A lone phenylalanine sits among the charged side chains of a mostly helical site on this target, a nitroreductase family deazaflavin-dependent oxidoreductase from an Acidimicrobiaceae bacterium. The binder is a 124-residue nanobody. All structures and binding effects here are computed, and would need confirming by experiment.

Target sequence: MPEEHPLHGNPTLLVTMTGAKSGRTLTSPLSYTPDGDAFIVMASAGGSPTLPAWAHNLRAHPEITLEVGAETFPAHAVETVGPDRDRAFELMTSSLPRFADYQASVERLIPLFRLHRR

Starting nanobody: QVKLEESGGGLVQAGGSLRLSCAASERLSSYQYMAWFRQAPGAEREFVAVITWYEGRAYYADSVKGRFTISRDNAKVTVYLQMNNLKREDTAVYFCAVVRPRYGARSVSGVDYWGQGTQVTVSS

The two are predicted to dock like this:
Amino acid sequence: MPEEHPLHGNPTLLVTMTGAKSGRTLTSPLSYTPDGDAFIVMASAGGSPTLPAWAHNLRAHPEITLEVGAETFPAHAVETVGPDRDRAFELMTSSLPRFADYQASVERLIPLFRLHRR
Amino acid sequence: QVKLEESGGGLVQAGGSLRLSCAASERLSSYQYMAWFRQAPGAEREFVAVITWYEGRAYYADSVKGRFTISRDNAKVTVYLQMNNLKREDTAVYFCAVVRPRYGARSVSGVDYWGQGTQVTVSS
């Protein structure tokens, strides 16, 4: 496995998105936690105080393509809110406990998205 | 229920120092962090400092950066707030808090449990 990705050691997917402002196609690696047939990702940006660009992209253009392991397939992003966010956060931080520290490091409430296969 | 026992408040001259302590009555879960908040007369309760569980990093309100230091003793389930170079604006009741990161660790909405508070008064 290439060690050049800062996300190695965590389960990682590739998300191919449409840029919120540019309209260009772009691909980002994200740590994830499975939730049944869906995938949970957290817009922590490693504890950065600002929302990462990919979260803006998912909000603007939720139709995406995922690569998870050997599979590539279309998917749809849904931002979790309220009790659904609580459940997603619990799953994410149970699997990847360092993500709770990221939430503690910032004032903003870090969004979580559930990525659903189509 | 977690009970929080605060100590170390008091009267101090501007430029002086105080050290606050807060002990939790029982071991916390990995999703419960310890933090300090404060409430000046006539003001809303505001965040002061939090220490994270896994990395043990400290984060501060801008108004106290460089002057206050939060630390912890995991064996005693205790956090400390070392307050140096105190200013009149630091006069407040200081509250120890247990916060859940998932609700935002830096706002009152993230607080599970409050201590009773300890008064810090900075005289000129």

Numbering runs sequentially along each chain, without an antibody scheme. Each design makes replacements in the incumbent, the best nanobody so far.

## Design 1: Tyr33→Pro

The starting nanobody has no reliable modelled position on the target, so its contacts are unknown. What does Tyr33→Pro do in its first binding loop, CDR1?

Result: Predicted binding is essentially unchanged. The placement stays uncertain, and the starting nanobody remains the incumbent.

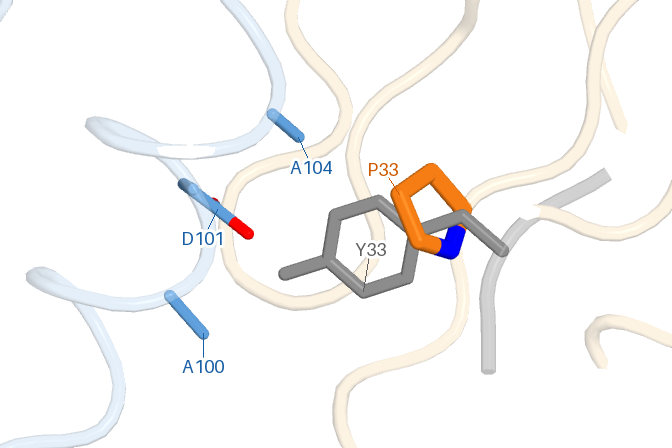
Tyr33→Pro, with the old side chain gray, the new one orange, and target Ala100, Asp101 and Ala104 blue. Only one of the repeated predictions is pictured each time, with dashes for its possible hydrogen bonds; the text goes by what most predictions agree on, which may be fewer bonds.

## Design 2: Pro101→His

What if Pro101→His exchanges a rigid CDR3 residue, its partners unknown, for a polar ring?

Result: Predicted binding is weaker. Proline may help shape the loop, but there is no dependable complex to check this against.

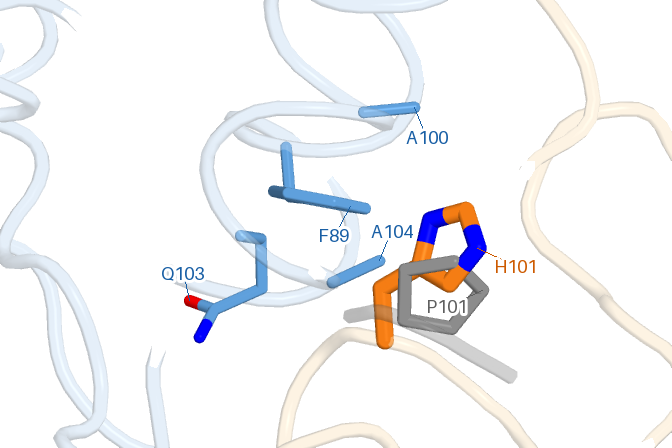
Pro101→His beside target Phe89, Ala100, Gln103 and Ala104.

## Design 3: Arg106→Asn

How does Arg106→Asn fare, shortening and neutralizing another CDR3 side chain with no assigned contacts?

Result: It underperforms in silico. Losing charge or reach could matter, though neither version docks convincingly.

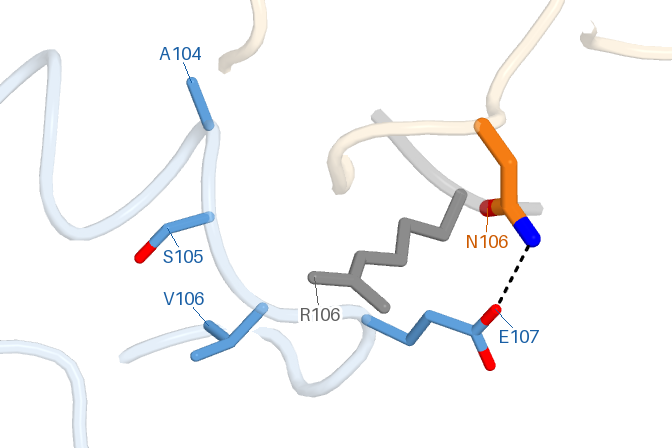
Arg106→Asn near target Ala104, Ser105, Val106 and Glu107.

## Design 4: Gly110→Ser

Binder Gly110, late in CDR3, likewise has no known partner. What comes of Gly110→Ser?

Result: Predicted binding is far stronger, and this becomes the incumbent. The nanobody now takes a defined position, yet Ser110 makes no consistent contact with the target. The effect may be indirect, with serine restricting a loop that glycine leaves flexible.

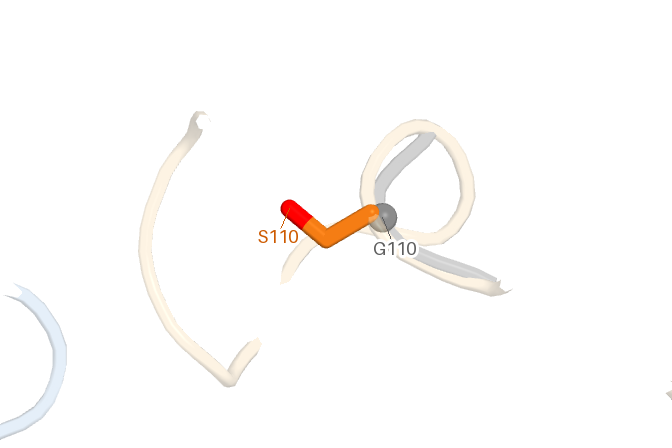
Gly110→Ser, with the old binder overlaid on the new pose and no target residue close enough to draw.

## Design 5: Arg100→His + Arg102→Tyr

In CDR3, Arg100 rests against target Glu90 and hydrogen-bonds to Ser94. Binder Arg102 forms a salt bridge with Glu90, lies against Phe89 and uses its backbone to hydrogen-bond to target Arg85. What follows from Arg100→His + Arg102→Tyr?

Result: The pair is predicted to impair binding severely, and no reliable complex emerges. Removing positive charge beside acidic Glu90 is a plausible cause, though the two replacements cannot be separated here.

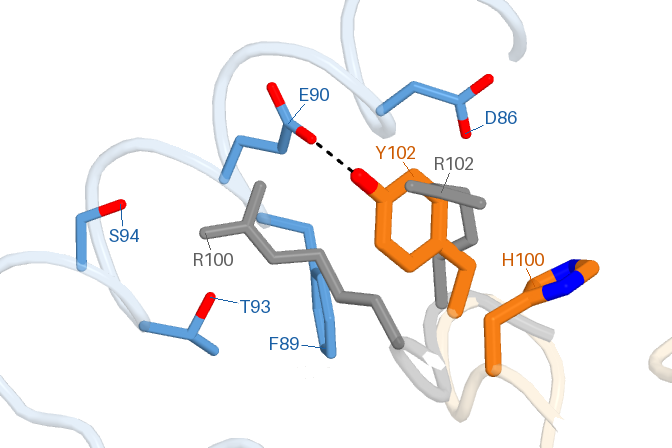
Arg100→His + Arg102→Tyr with target Asp86, Phe89, Glu90, Thr93 and Ser94.

## Design 6: Tyr54→Asp + Glu55→Asp

In CDR2, Tyr54 leans on target Arg98 and Asp101, while the backbone of binder Glu55 hydrogen-bonds to that aspartate. How does Tyr54→Asp + Glu55→Asp compare?

Result: Predicted binding is greatly reduced, and the placement becomes uncertain. Together the replacements remove an aromatic surface and add negative charge near Asp101, which may repel the loop.

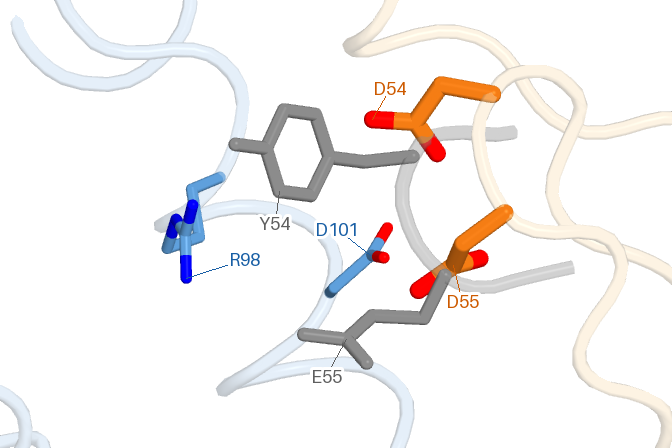
Tyr54→Asp + Glu55→Asp overlaid on the earlier design's pose, with target Arg98 and Asp101.

## Design 7: Tyr103→Lys

Tyr103 of CDR3 sits against target Asp86 and hydrogen-bonds to it. What happens when Tyr103→Lys offers that acid a positive charge?

Result: The replacement is predicted to weaken binding. Lysine forms no salt bridge and only grazes target Leu109, while contacts shift elsewhere: binder Tyr31, for instance, leaves target Thr93 and Ser94 for Glu90. Tyrosine's shape apparently suits this spot better than an opposite charge does.

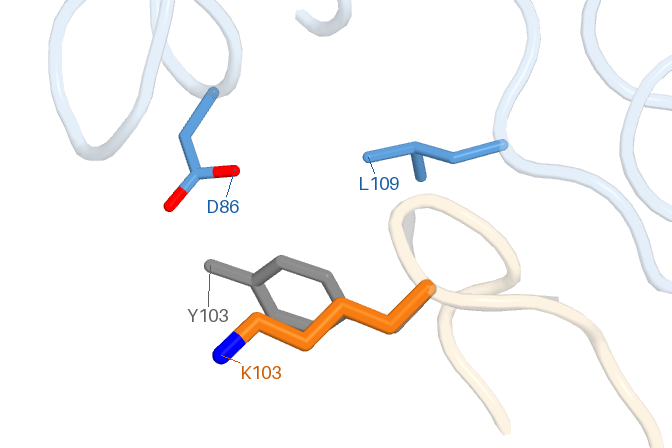
Tyr103→Lys with target Asp86 and Leu109.

## Design 8: Tyr33→Trp

In the incumbent, Tyr33 nestles against target Ala100, Asp101 and Ala104, hydrogen-bonding to the backbone of the first two and to the Asp101 side chain. What does Tyr33→Trp change?

Result: Predicted binding is much weaker, with no trustworthy docking. Tryptophan lacks the hydroxyl and may be too bulky so close to the helix.

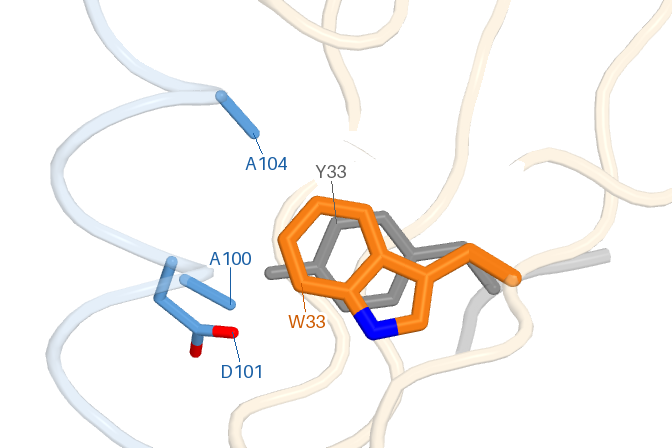
Tyr33→Trp facing target Ala100, Asp101 and Ala104.

## Design 9: Tyr33→Val + Ser107→Thr

Binder Tyr33 holds those same contacts, while Ser107 in CDR3 has no lasting partner. Where does Tyr33→Val + Ser107→Thr lead?

Result: It outperforms the incumbent in silico by a wide margin and takes its place. Val33 touches only target Ala104, and Thr107 makes no regular contact. Elsewhere, binder Ser30, Thr52 and Arg106 now meet target Pro97, Asp101 and Glu107 respectively, while binder Tyr31 loses Ser94. A smaller residue at 33 may let the surrounding loops settle, but neither replacement can take the credit alone.

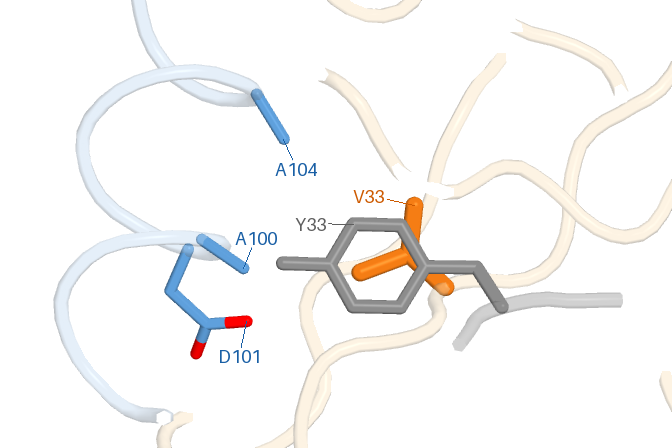
Tyr33→Val with target Ala100, Asp101 and Ala104.

## Design 10: Arg106→Tyr

Binder Arg106 now lies along Glu107, in a target loop. What is the effect of Arg106→Tyr?

Result: Predicted binding is sharply reduced, and the complex is no longer well defined. Like asparagine earlier, tyrosine is neutral, so this position may prefer a long, positive side chain.

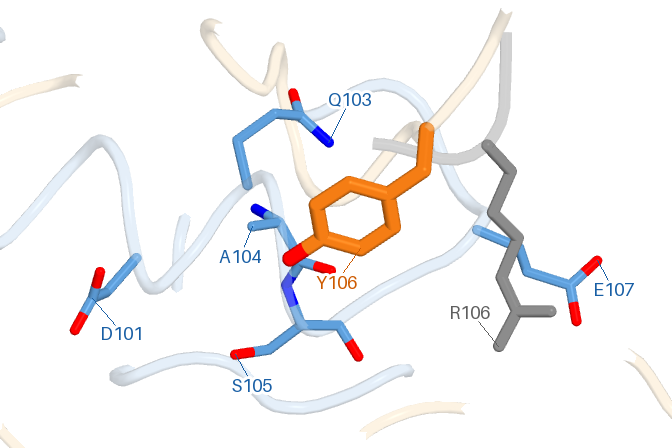
Arg106→Tyr overlaid on the earlier design's pose, with target Asp101, Gln103, Ala104, Ser105 and Glu107.

## Design 11: Pro101→Glu

Binder Pro101 rests on target Ala100 and Ala104. How does the interface respond to Pro101→Glu?

Result: The design underperforms badly in silico and finds no clear placement. Alanines offer a charge no compensation, and the earlier histidine result also fits a preference for compact, rigid proline.

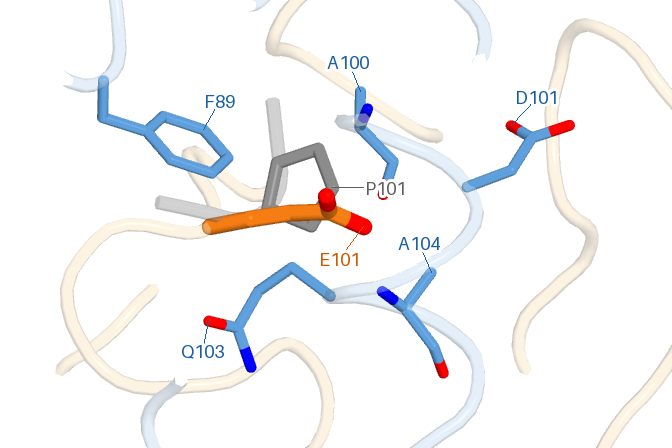
Pro101→Glu near target Phe89, Ala100, Asp101, Gln103 and Ala104.

## Design 12: Val33→Ala + Ala105→Val

Binder Val33 and Ala105 both touch target Ala104, from CDR1 and CDR3. What if Val33→Ala + Ala105→Val swaps their sizes?

Result: The swap is predicted to weaken binding greatly, leaving no dependable pose. It could open a gap on one side, crowd the other, or both.

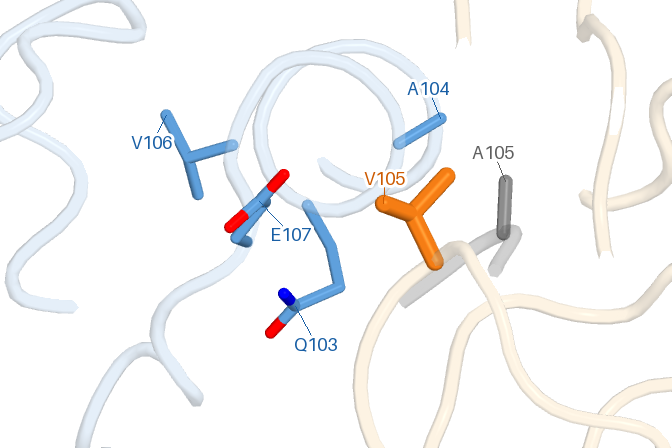
Ala105→Val with target Gln103, Ala104, Val106 and Glu107.

## Design 13: Arg100→Ser

The incumbent's Arg100 lies against target Glu90 and hydrogen-bonds to its backbone, as well as to Thr93 and Ser94. How does the small polar replacement Arg100→Ser fare?

Result: Predicted binding is reduced. Serine keeps no steady hold on the target, probably because it is too short to reach the helix.

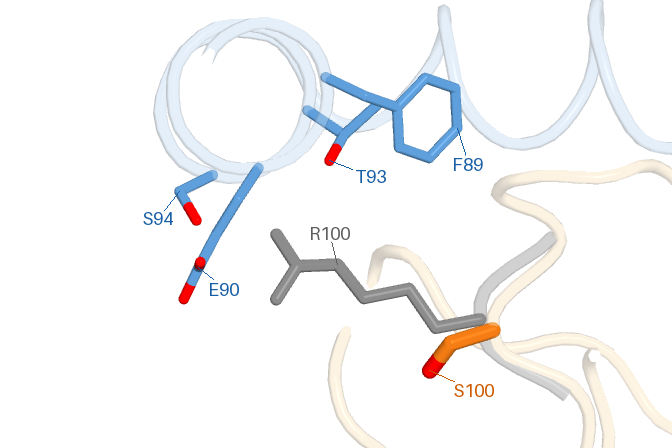
Arg100→Ser with target Phe89, Glu90, Thr93 and Ser94.

## Design 14: Arg100→Glu

Starting from the same contacts with target Glu90, Thr93 and Ser94, what does the charge reversal Arg100→Glu do?

Result: It is predicted to impair binding heavily. The glutamate merely brushes target Phe89. Binder Tyr31 and Tyr103 lose packing, although Arg102 and Arg106 gain contacts. Repulsion from Glu90 would explain a larger penalty than serine's.

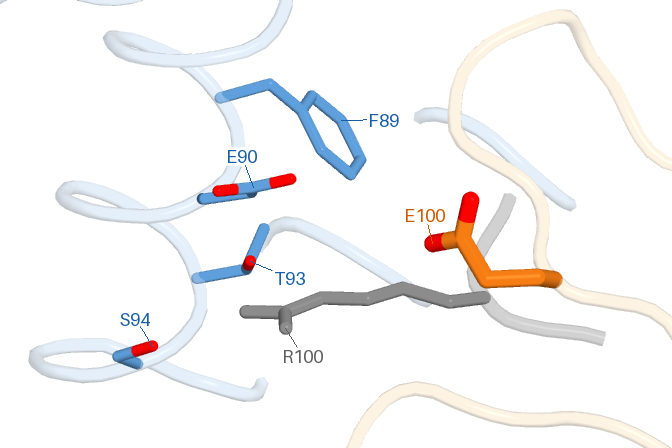
Arg100→Glu with target Phe89, Glu90, Thr93 and Ser94.

## Design 15: Val33→Tyr + Arg106→Lys

Binder Val33 touches target Ala104, and binder Arg106 meets Glu107. What happens with Val33→Tyr + Arg106→Lys?

Result: Predicted binding is far weaker. Tyr33 recovers its old hydrogen bonds, and Lys106 forms a salt bridge with Glu107. However, binder Trp53 loses its backbone hydrogen bond to target Asp101, and binder Arg100 trades its bonds to Thr93 and the Glu90 backbone for a salt bridge with Glu90. Attractive local contacts may come at the expense of the wider fit, and either replacement could be responsible.

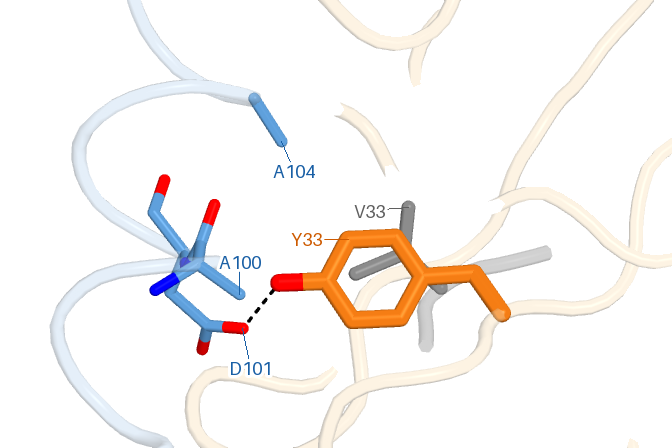
Val33→Tyr with target Ala100, Asp101 and Ala104.

## What this target wants

The overall best is Design 9, carrying Tyr33→Val + Ser107→Thr + Gly110→Ser. Its interface is confidently modelled, and its predicted binding is far stronger than the starting nanobody's.

Final nanobody: QVKLEESGGGLVQAGGSLRLSCAASERLSSYQVMAWFRQAPGAEREFVAVITWYEGRAYYADSVKGRFTISRDNAKVTVYLQMNNLKREDTAVYFCAVVRPRYGARTVSSVDYWGQGTQVTVSS

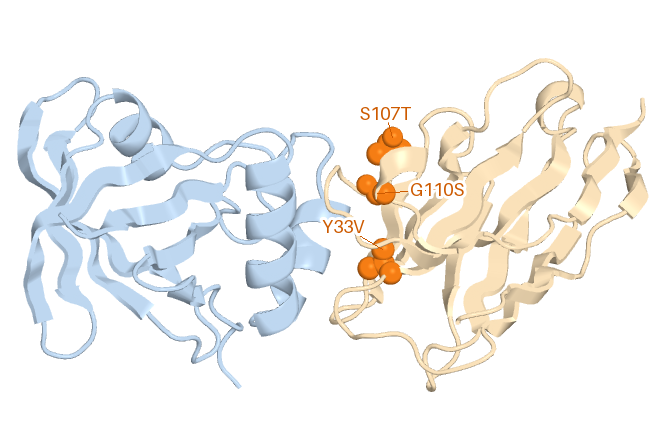
The final complex, with the target pale blue, the binder pale orange and side chains that differ from the start as orange spheres.

The predictions favor a CDR3 that matches the target's acids: arginines at 100 and 102 around Glu90, the latter also against Phe89, tyrosine at 103 on Asp86, and arginine at 106 beside Glu107. Around target Ala104 they favor compact nonpolar side chains, namely binder Val33, Pro101 and Ala105.

In the other loops, binder Tyr31 and Tyr54 cover target Pro97, the CDR2 backbone hydrogen-bonds to target Asp101, and binder Glu55 pairs with target Arg98. Away from the contacts, serine is favored over glycine at binder position 110, while Thr107 is supported only together with Val33.

The predictions argue against removing the CDR3 arginines, placing acids at binder positions 100 or 101, introducing paired aspartates at 54 and 55, and adding bulk around target Ala104.